# Tuning a minibinder against a rubrerythrin domain protein

The target was a rubrerythrin diiron-binding domain-containing protein from Clostridia.

Target sequence: MATNPLRVPYPGYPSVNYKYYPTYMFVPEYAFPEALSLIVQSVRGEREDELFYNFMLTIAPPDQKQIIAAIRDDEIKHNKMLREIYWEIRGQEIPTTQEALFEQPRNYCEGISRALFGELSAVERYRKILFGFSFLPYRNMITEIYTDELKHASKWNYLFALNCR

Starting minibinder sequence: MTQRELQEIALQALRIMRSAPPNDPEAKAEVREMIQRLRDYGYRGMSGVTRREFEDYIAFLEKLLAFRN

The predicted pose of the binder on its target:
């Protein structure tokens, strides 16, 4: 039987090789303040996202607009959920940014690609937010959000396949 | 104490801290007292709460106390 080279005592998992543990097993000390900062970052992008979705909905084929609108509606819900968590912890609202630097995609396919990789990046960001909370209701909310981002990435990839081969 | 009751205690701590001025010592003292009462009660007296879940709630409340604003 091979020895465990990274053997570290842990009350809930003695003698287990930590190389094979999922990252959620070890919450970093800085995860809580980082989660709050990432929530602010996520919400402050909402005006740029709104302009992006409005543009994409204008140029999308009619039979594809429902898919994009459903993604937009999920993102609006997510921003409300994030604002609620932040307010419950801080007693403060995240300032609304009225300035939005929106660079219009050159075409529909560039917009689809931008959205796809934005969703994939958001999955990683929301996972970091999840690691900052040990409070189950917040973990449930963030889990809903990041699994929705995976759903959205699949939808953008589907639209890419339809339009951008 | 049940899992639901534990959640309600954490929600009450959030309301106390949210309703008080930043760094309000009376609000922080009240939440510290709530944490101490939970520690004195212990997870073994709770229905449907694992040791890990109990410790996760305590850790959250302690993060809340340490956080400014």
């Amino acid at each position: 039987m091979a020895t465990n080279p990274l053997r570290v005592p842990y009350p809930g998992y003695p003698s287990v090789n930590y190389k094979y543990y999922p990252t959620y097993m070890f919450v970093p000390e800085y995860a809580f303040p980082e989660a709050l900062s990432l929530i602010v970052q996520s919400v402050r992008g909402e005006r740029e996202d709104e302009l992006f979705y409005n543009f994409m909905l204008t140029i999308a084929p009619p039979d594809q607009k429902q898919i994009i609108a459903a993604i937009r509606d999920d993102e609006i819900k997510h921003n409300k959920m994030l604002r609620e968590i932040y307010w419950e912890i801080r007693g403060q609202e995240i300032p609304t940014t009225q300035e939005a630097l929106f660079e219009q995609p050159r075409n529909y396919c560039e917009g689809i690609s931008r959205a796809l990789f934005g969703e994939l990046s958001a999955v990683e960001r929301y996972r970091k937010i999840l690691f900052g909370f040990s409070f189950l209701p917040y973990r449930n909310m963030i889990t809903e959000i990041y699994t929705d981002e995976l759903k959205h990435a699949s939808k953008w990839n589907y639209l890419f396949a339809l339009n951008c081969r | 104490m049940t899992q639901r009751e534990l959640q309600e205690i954490a929600l009450q701590a959030l309301r106390i801290m949210r309703s008080a001025p930043p760094n309000d010592p009376e609000a922080k003292a009240e939440v510290r007292e709530m944490i101490q009462r939970l520690r004195d009660y212990g997870y073994r007296g709770m229905s449907g709460v694992t040791r890990r879940e109990f410790e996760d709630y305590i850790a959250f409340l302690e993060k809340l106390l340490a956080f400014r604003n």

All structures and binding effects described here were predicted by computation, and none was measured in an experiment.

## The helices facing target F135 and F32

The first step combined Q7W in the binder's helix 1 with Y57V and K63I in helix 3, and predicted affinity was lower. The original Q7, Y57 and K63 had rested against target P137, F135 and F32, respectively. The variant could not be placed reliably on the target, so its contacts did not reveal which mutation mattered. The starting design remained the parent sequence, the one on which the next mutation was made.

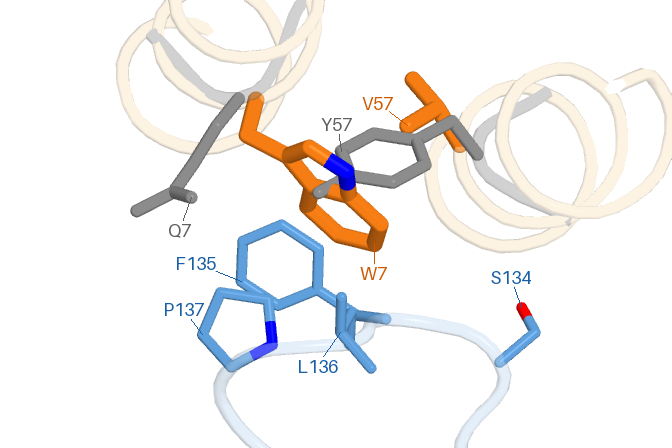
Q7W and Y57V overlaid on the starting pose near target F135 and P137, with old side chains in gray, new ones in orange and target residues in blue. Throughout, dashed lines are the polar contacts of just the one model drawn; the description keeps to bonds found in a majority of the models.

K63Q, made alone, gave higher predicted affinity. Glutamine lay against target F32 just as lysine had, while binder F67, a turn further along, gained a contact with target I89. Removing a positive charge beside this hydrophobic patch may have helped the end of helix 3 settle. K63Q became part of the parent sequence.

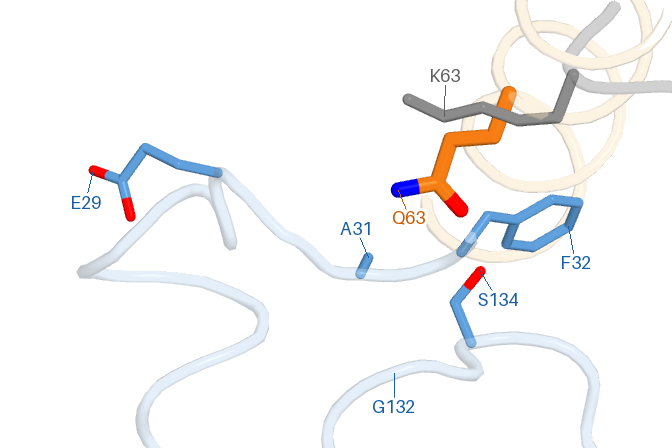
K63Q beside target F32, with E29, A31, G132 and S134 also drawn.

Next came Q3S, L64K and F67Y, and predicted affinity was far lower. In the parent sequence, Q3 only grazed target L136 and L64 had no consistent partner, but F67 nestled among target F32, L36, I89 and R90. No dependable binding pose emerged for the variant. A hydroxyl in that largely nonpolar site or a charge at position 64 could each have been costly.

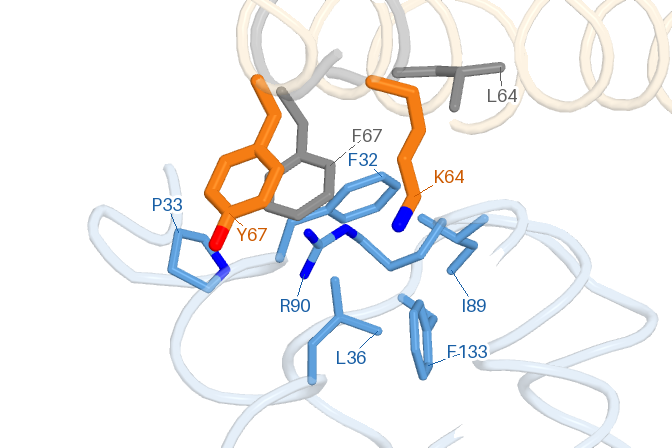
F67Y and L64K overlaid on the parent pose near target F32, L36, I89 and R90.

Predicted affinity was also much lower with D56E, Q63F and R68M, all in helix 3. D56 had touched target S134 and shared a backbone hydrogen bond with it, Q63 had met target F32, and R68 had brushed target R90. The variant's placement was uncertain, and the loss could not be assigned to any one mutation.

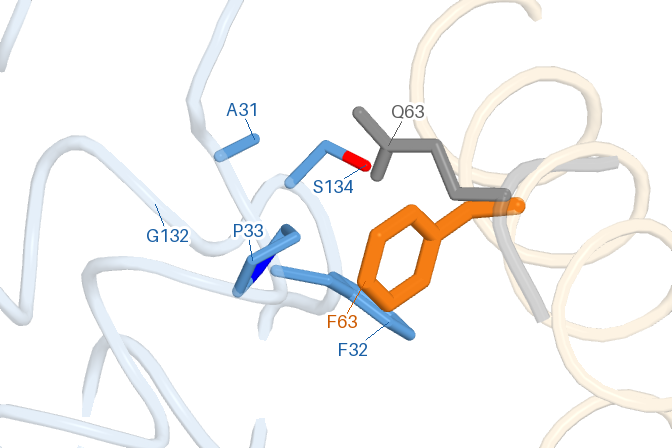
Q63F overlaid on the parent pose beside target A31, F32 and P33.

## Around target E88, I89 and R90

L14I, in helix 1, lowered predicted affinity. Leucine had leaned on target I89, whereas isoleucine touched target E88 and F135 instead, and binder F67 lost its own contact with I89. The two side chains are the same size, but isoleucine branches nearer the backbone, a shape that apparently left target I89 less well covered.

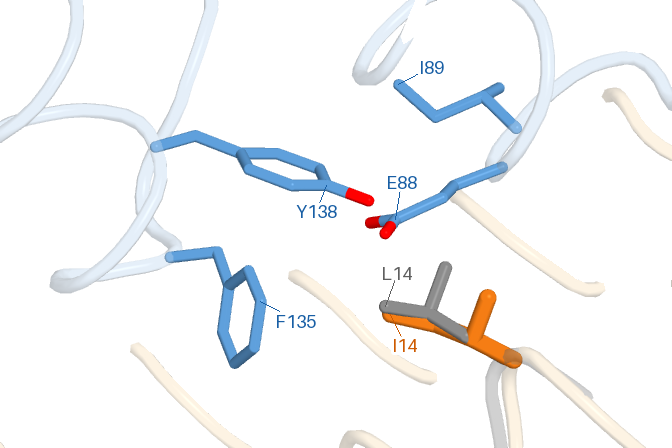
L14I among target E88, I89, F135 and Y138.

With R68M alone, predicted affinity was lower than for the parent sequence. This arginine near the binder's C-terminus had made only glancing contact with target R90, and the methionine variant had no well-defined pose. Removing a positive charge near another might have seemed helpful, and the contacts did not explain the result.

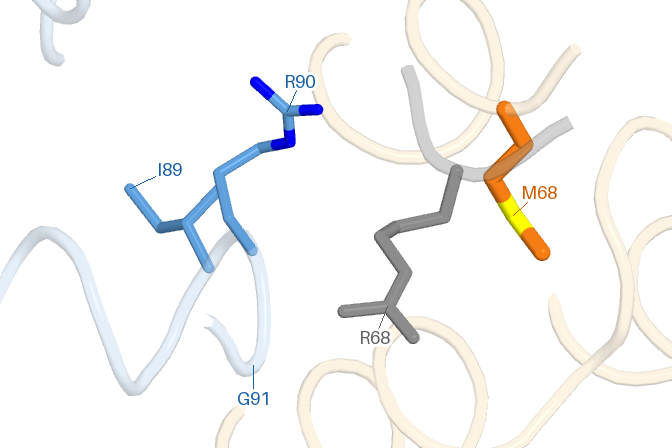
R68M near target I89, R90 and G91.

A step combining L14Q, R52L and L64N left predicted affinity far lower. L14 had contacted target I89 and R52 had reached target V16, while L64 had no lasting contact. The new interface could not be modelled with confidence. Trading two leucines for polar amides plausibly weakened hydrophobic packing, although R52L may have contributed.

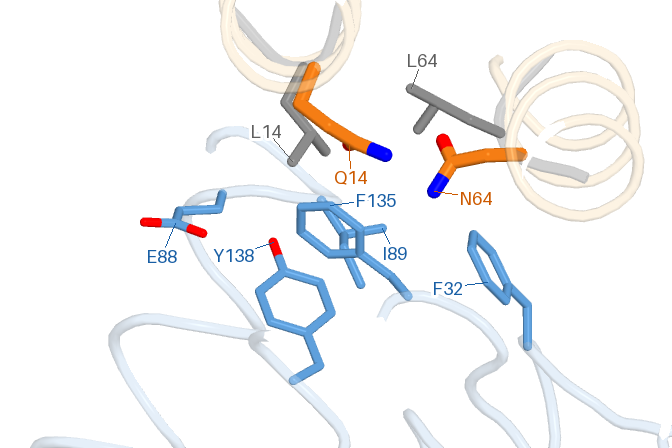
L14Q and L64N overlaid on the parent pose near target F32, I89 and F135.

## Helix 3 along target F32

Q63E left predicted affinity essentially unchanged, and the parent sequence kept its glutamine. Glutamate sat against target F32 in the same way. Since lysine had also made that contact, the similar showing of glutamine and glutamate suggested that shedding lysine's charge or length mattered more than having an amide.

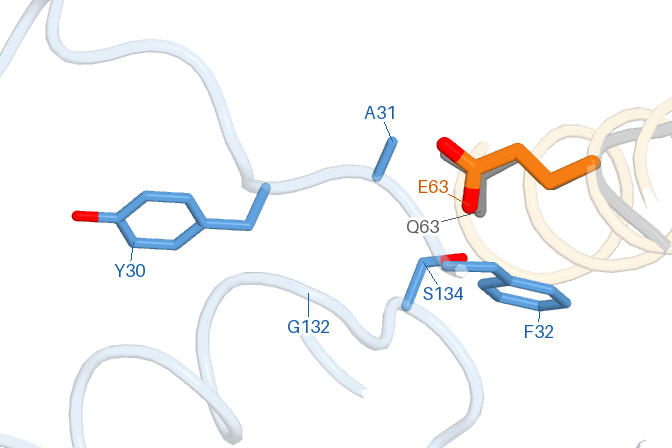
Q63E next to target Y30, A31 and F32.

When R18V, F60I and Q63V were made together, predicted affinity was much lower. R18 had lain across target W87, E88 and G91, hydrogen bonding to the E88 backbone. F60 had sat among the target's aromatic F32, F135 and Y138, with Q63 also against F32. The variant gave no trustworthy pose. Its shorter, branched side chains may have fallen short of those surfaces, but their effects could not be separated.

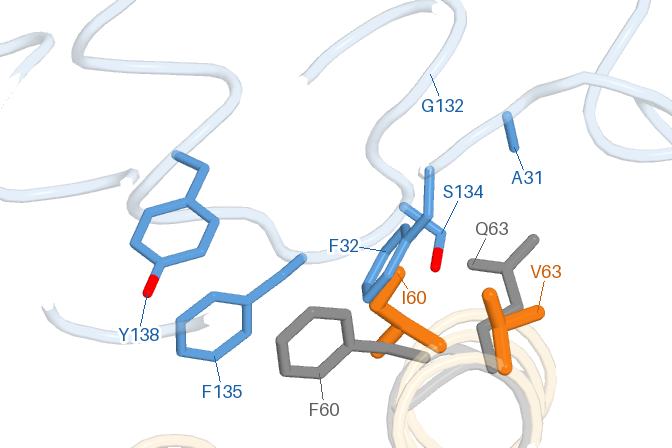
Q63V and F60I overlaid on the parent pose near target F32, F135 and Y138.

The following step introduced L6A, Q7S and F67L, with far lower predicted affinity. L6 had no regular target partner, Q7 had touched target P137, and F67 had occupied the site between target F32, L36, I89 and R90. All three replacements were smaller, so lost packing was a possible cause, though there was no reliable structure to check.

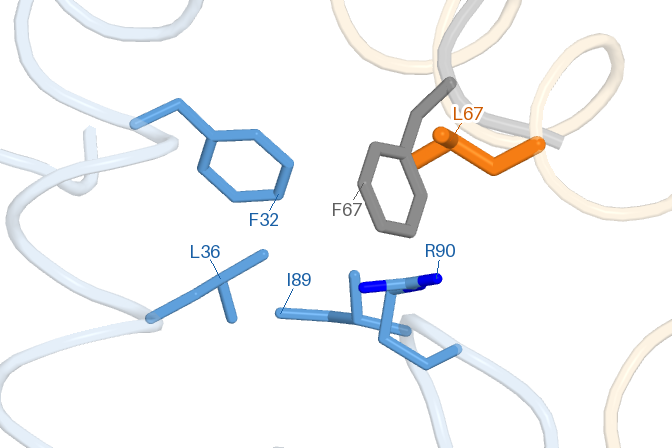
F67L with target F32, L36, I89 and R90.

## The ends of helices 1 and 3

R18H on its own made predicted affinity much lower. Arginine had stretched from helix 1 along target W87, E88 and G91, and no convincing pose was found with histidine. The shorter, mostly neutral ring probably could not reproduce both that packing and the hydrogen bond to the target's E88 backbone.

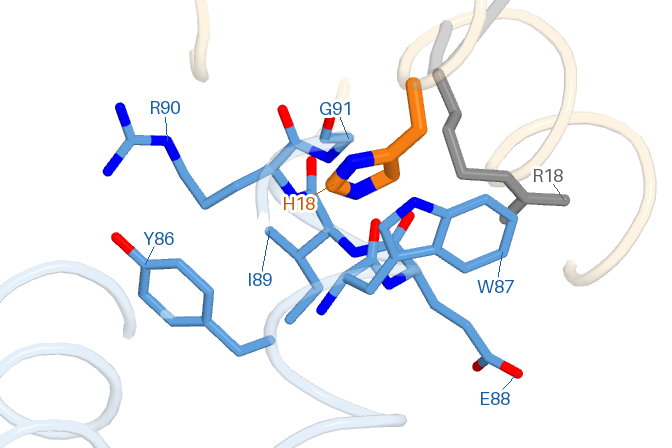
R18H overlaid on the parent pose beside target W87, E88 and G91.

For L64E, too, predicted affinity was far lower. L64 had no persistent target contact and the variant's pose was unresolved, so direct contacts offered no explanation. Because position 64 lay between binder F60 and F67 on the same helical face, a charge there may have disturbed their surroundings or the binder's own fold.

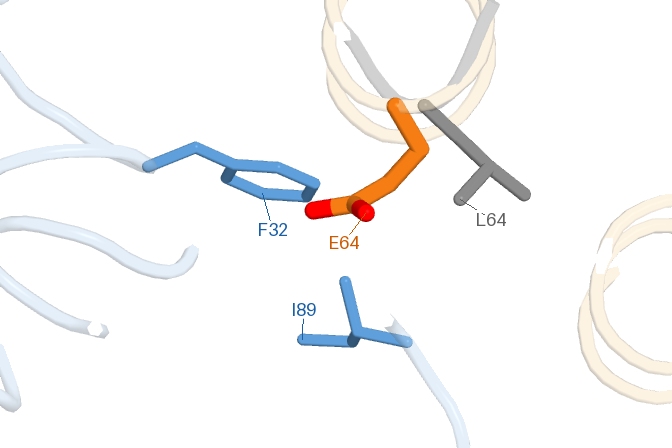
L64E overlaid on the parent pose near target F32 and I89.

Back in helix 1, R18D sent predicted affinity sharply lower. The variant could not be confidently positioned. Aspartate lacks arginine's reach and cannot donate its side-chain hydrogen bond, and it may also have been repelled by target E88. Histidine had fared poorly without a negative charge, however, so repulsion was unlikely to be the whole story.

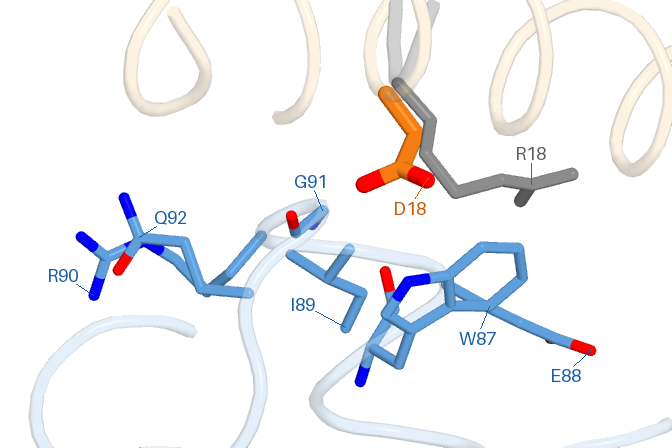
R18D overlaid on the parent pose near target W87, E88, R90 and G91.

F67E likewise produced much lower predicted affinity. The phenyl ring had packed with target F32, L36, I89 and R90, whereas the glutamate variant had no clear placement. Burying a carboxylate among nonpolar side chains is expensive, and the target's nearby R90 apparently did not compensate.

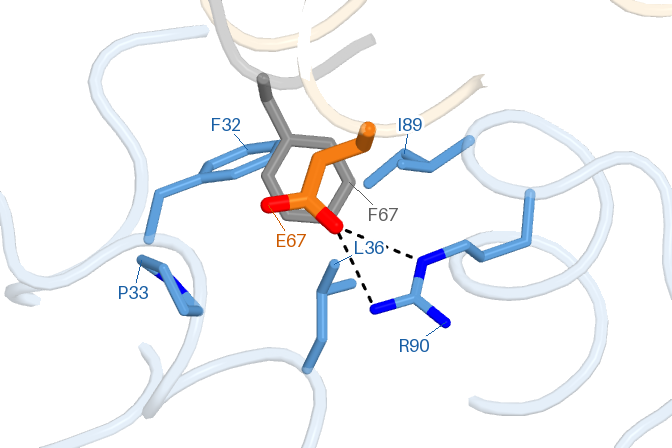
F67E among target F32, P33, L36, I89 and R90.

## Helix 1 beside the target's F135 loop

With Q7T, predicted affinity was far higher. Glutamine had rested on target P137, while threonine met target F135, the ring also contacted by binder L11 and F60. Its compact, methyl-bearing side chain may have completed the packing around that ring. Tryptophan and serine had been tried here only alongside other mutations, so neither offered a clean comparison. Q7T joined K63Q in the parent sequence.

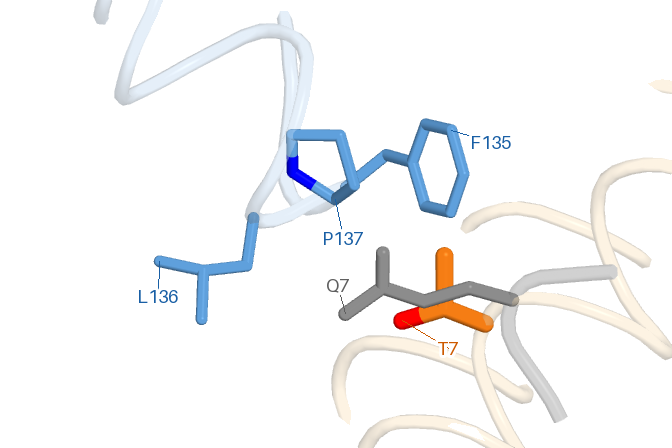
Q7T beside target F135, L136 and P137.

The next step brought L11R, R52Q and E62D, and predicted affinity was higher. R11 preserved leucine's contact with target F135 and added a salt bridge to target E88, a pairing suited to arginine's hydrocarbon stem and charged tip. Position 52 went from resting on target F26 to skimming target Y24, and position 62 had no stable contact before or after. The salt bridge was a plausible contributor, but no variant isolated it. All three mutations were carried forward.

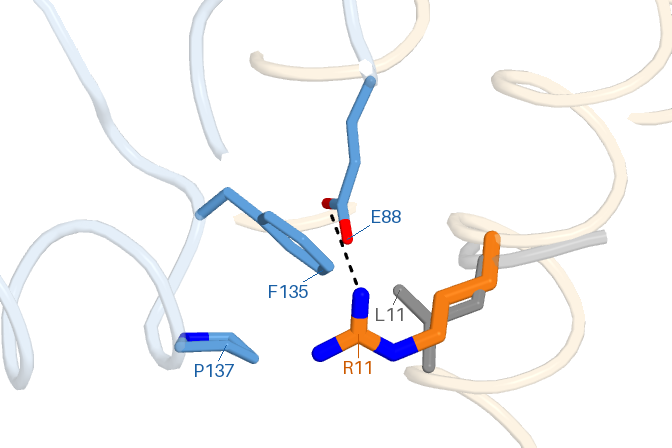
L11R with target E88, F135 and P137.

## The patch between target L36 and I89

F67L, this time alone, gave about the same predicted affinity as the parent sequence. Leucine kept the contacts with target F32 and L36 but gave up P33, I89 and R90, and binder R68 lost a hydrogen bond to the target's I89 backbone. Why those losses cost so little was unclear, though the contrast with glutamate in an earlier parent sequence suggested that hydrophobicity mattered more than the ring. F67 was retained.

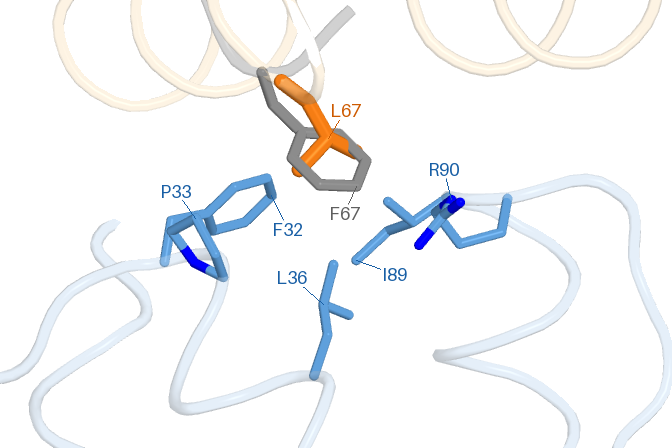
F67L beside target F32, P33, L36, I89 and R90.

## The interface as a whole

The best design carried Q7T, L11R, R52Q, E62D and K63Q. Its predicted affinity was far higher than that of the starting design, and its interface was modelled with confidence.

Final sequence: MTQRELTEIARQALRIMRSAPPNDPEAKAEVREMIQRLRDYGYRGMSGVTRQEFEDYIAFLDQLLAFRN

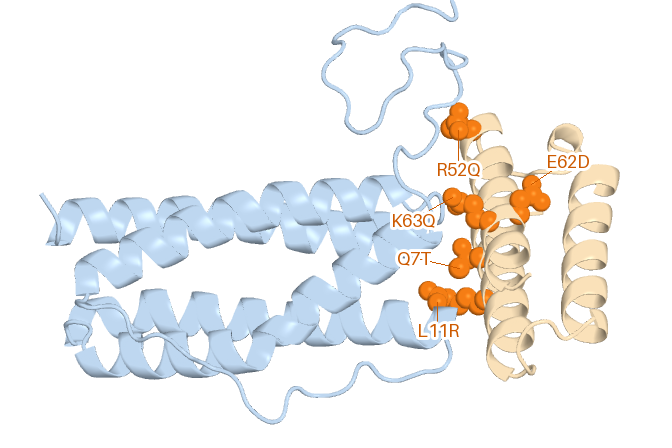
The final complex, with the target in pale blue, the binder in pale orange and side chains that differ from the start as orange spheres.

The predictions favored a binder that surrounded target F135, here with T7, A10, R11, Y57 and F60. Compact threonine at position 7 gave the clearest gain, and arginine at 11 bridged to target E88 as part of a beneficial combination. Further along helix 1, leucine was preferred to isoleucine at 14, against target I89. Position 18 favored a long arginine able to hydrogen bond to the target's E88 backbone.

On helix 3, the modelled interface rested on aromatic F60 among the target's rings and on backbone hydrogen bonds from D56 and F60 to target S134, although neither position was mutated alone. The predictions favored glutamine or glutamate over lysine at 63, arginine over methionine at 68, and a hydrophobic phenylalanine or leucine at 67, against target F32 and L36. They argued most clearly against histidine or aspartate at 18 and glutamate at 64 or 67, even though position 64 made no consistent contact with the target.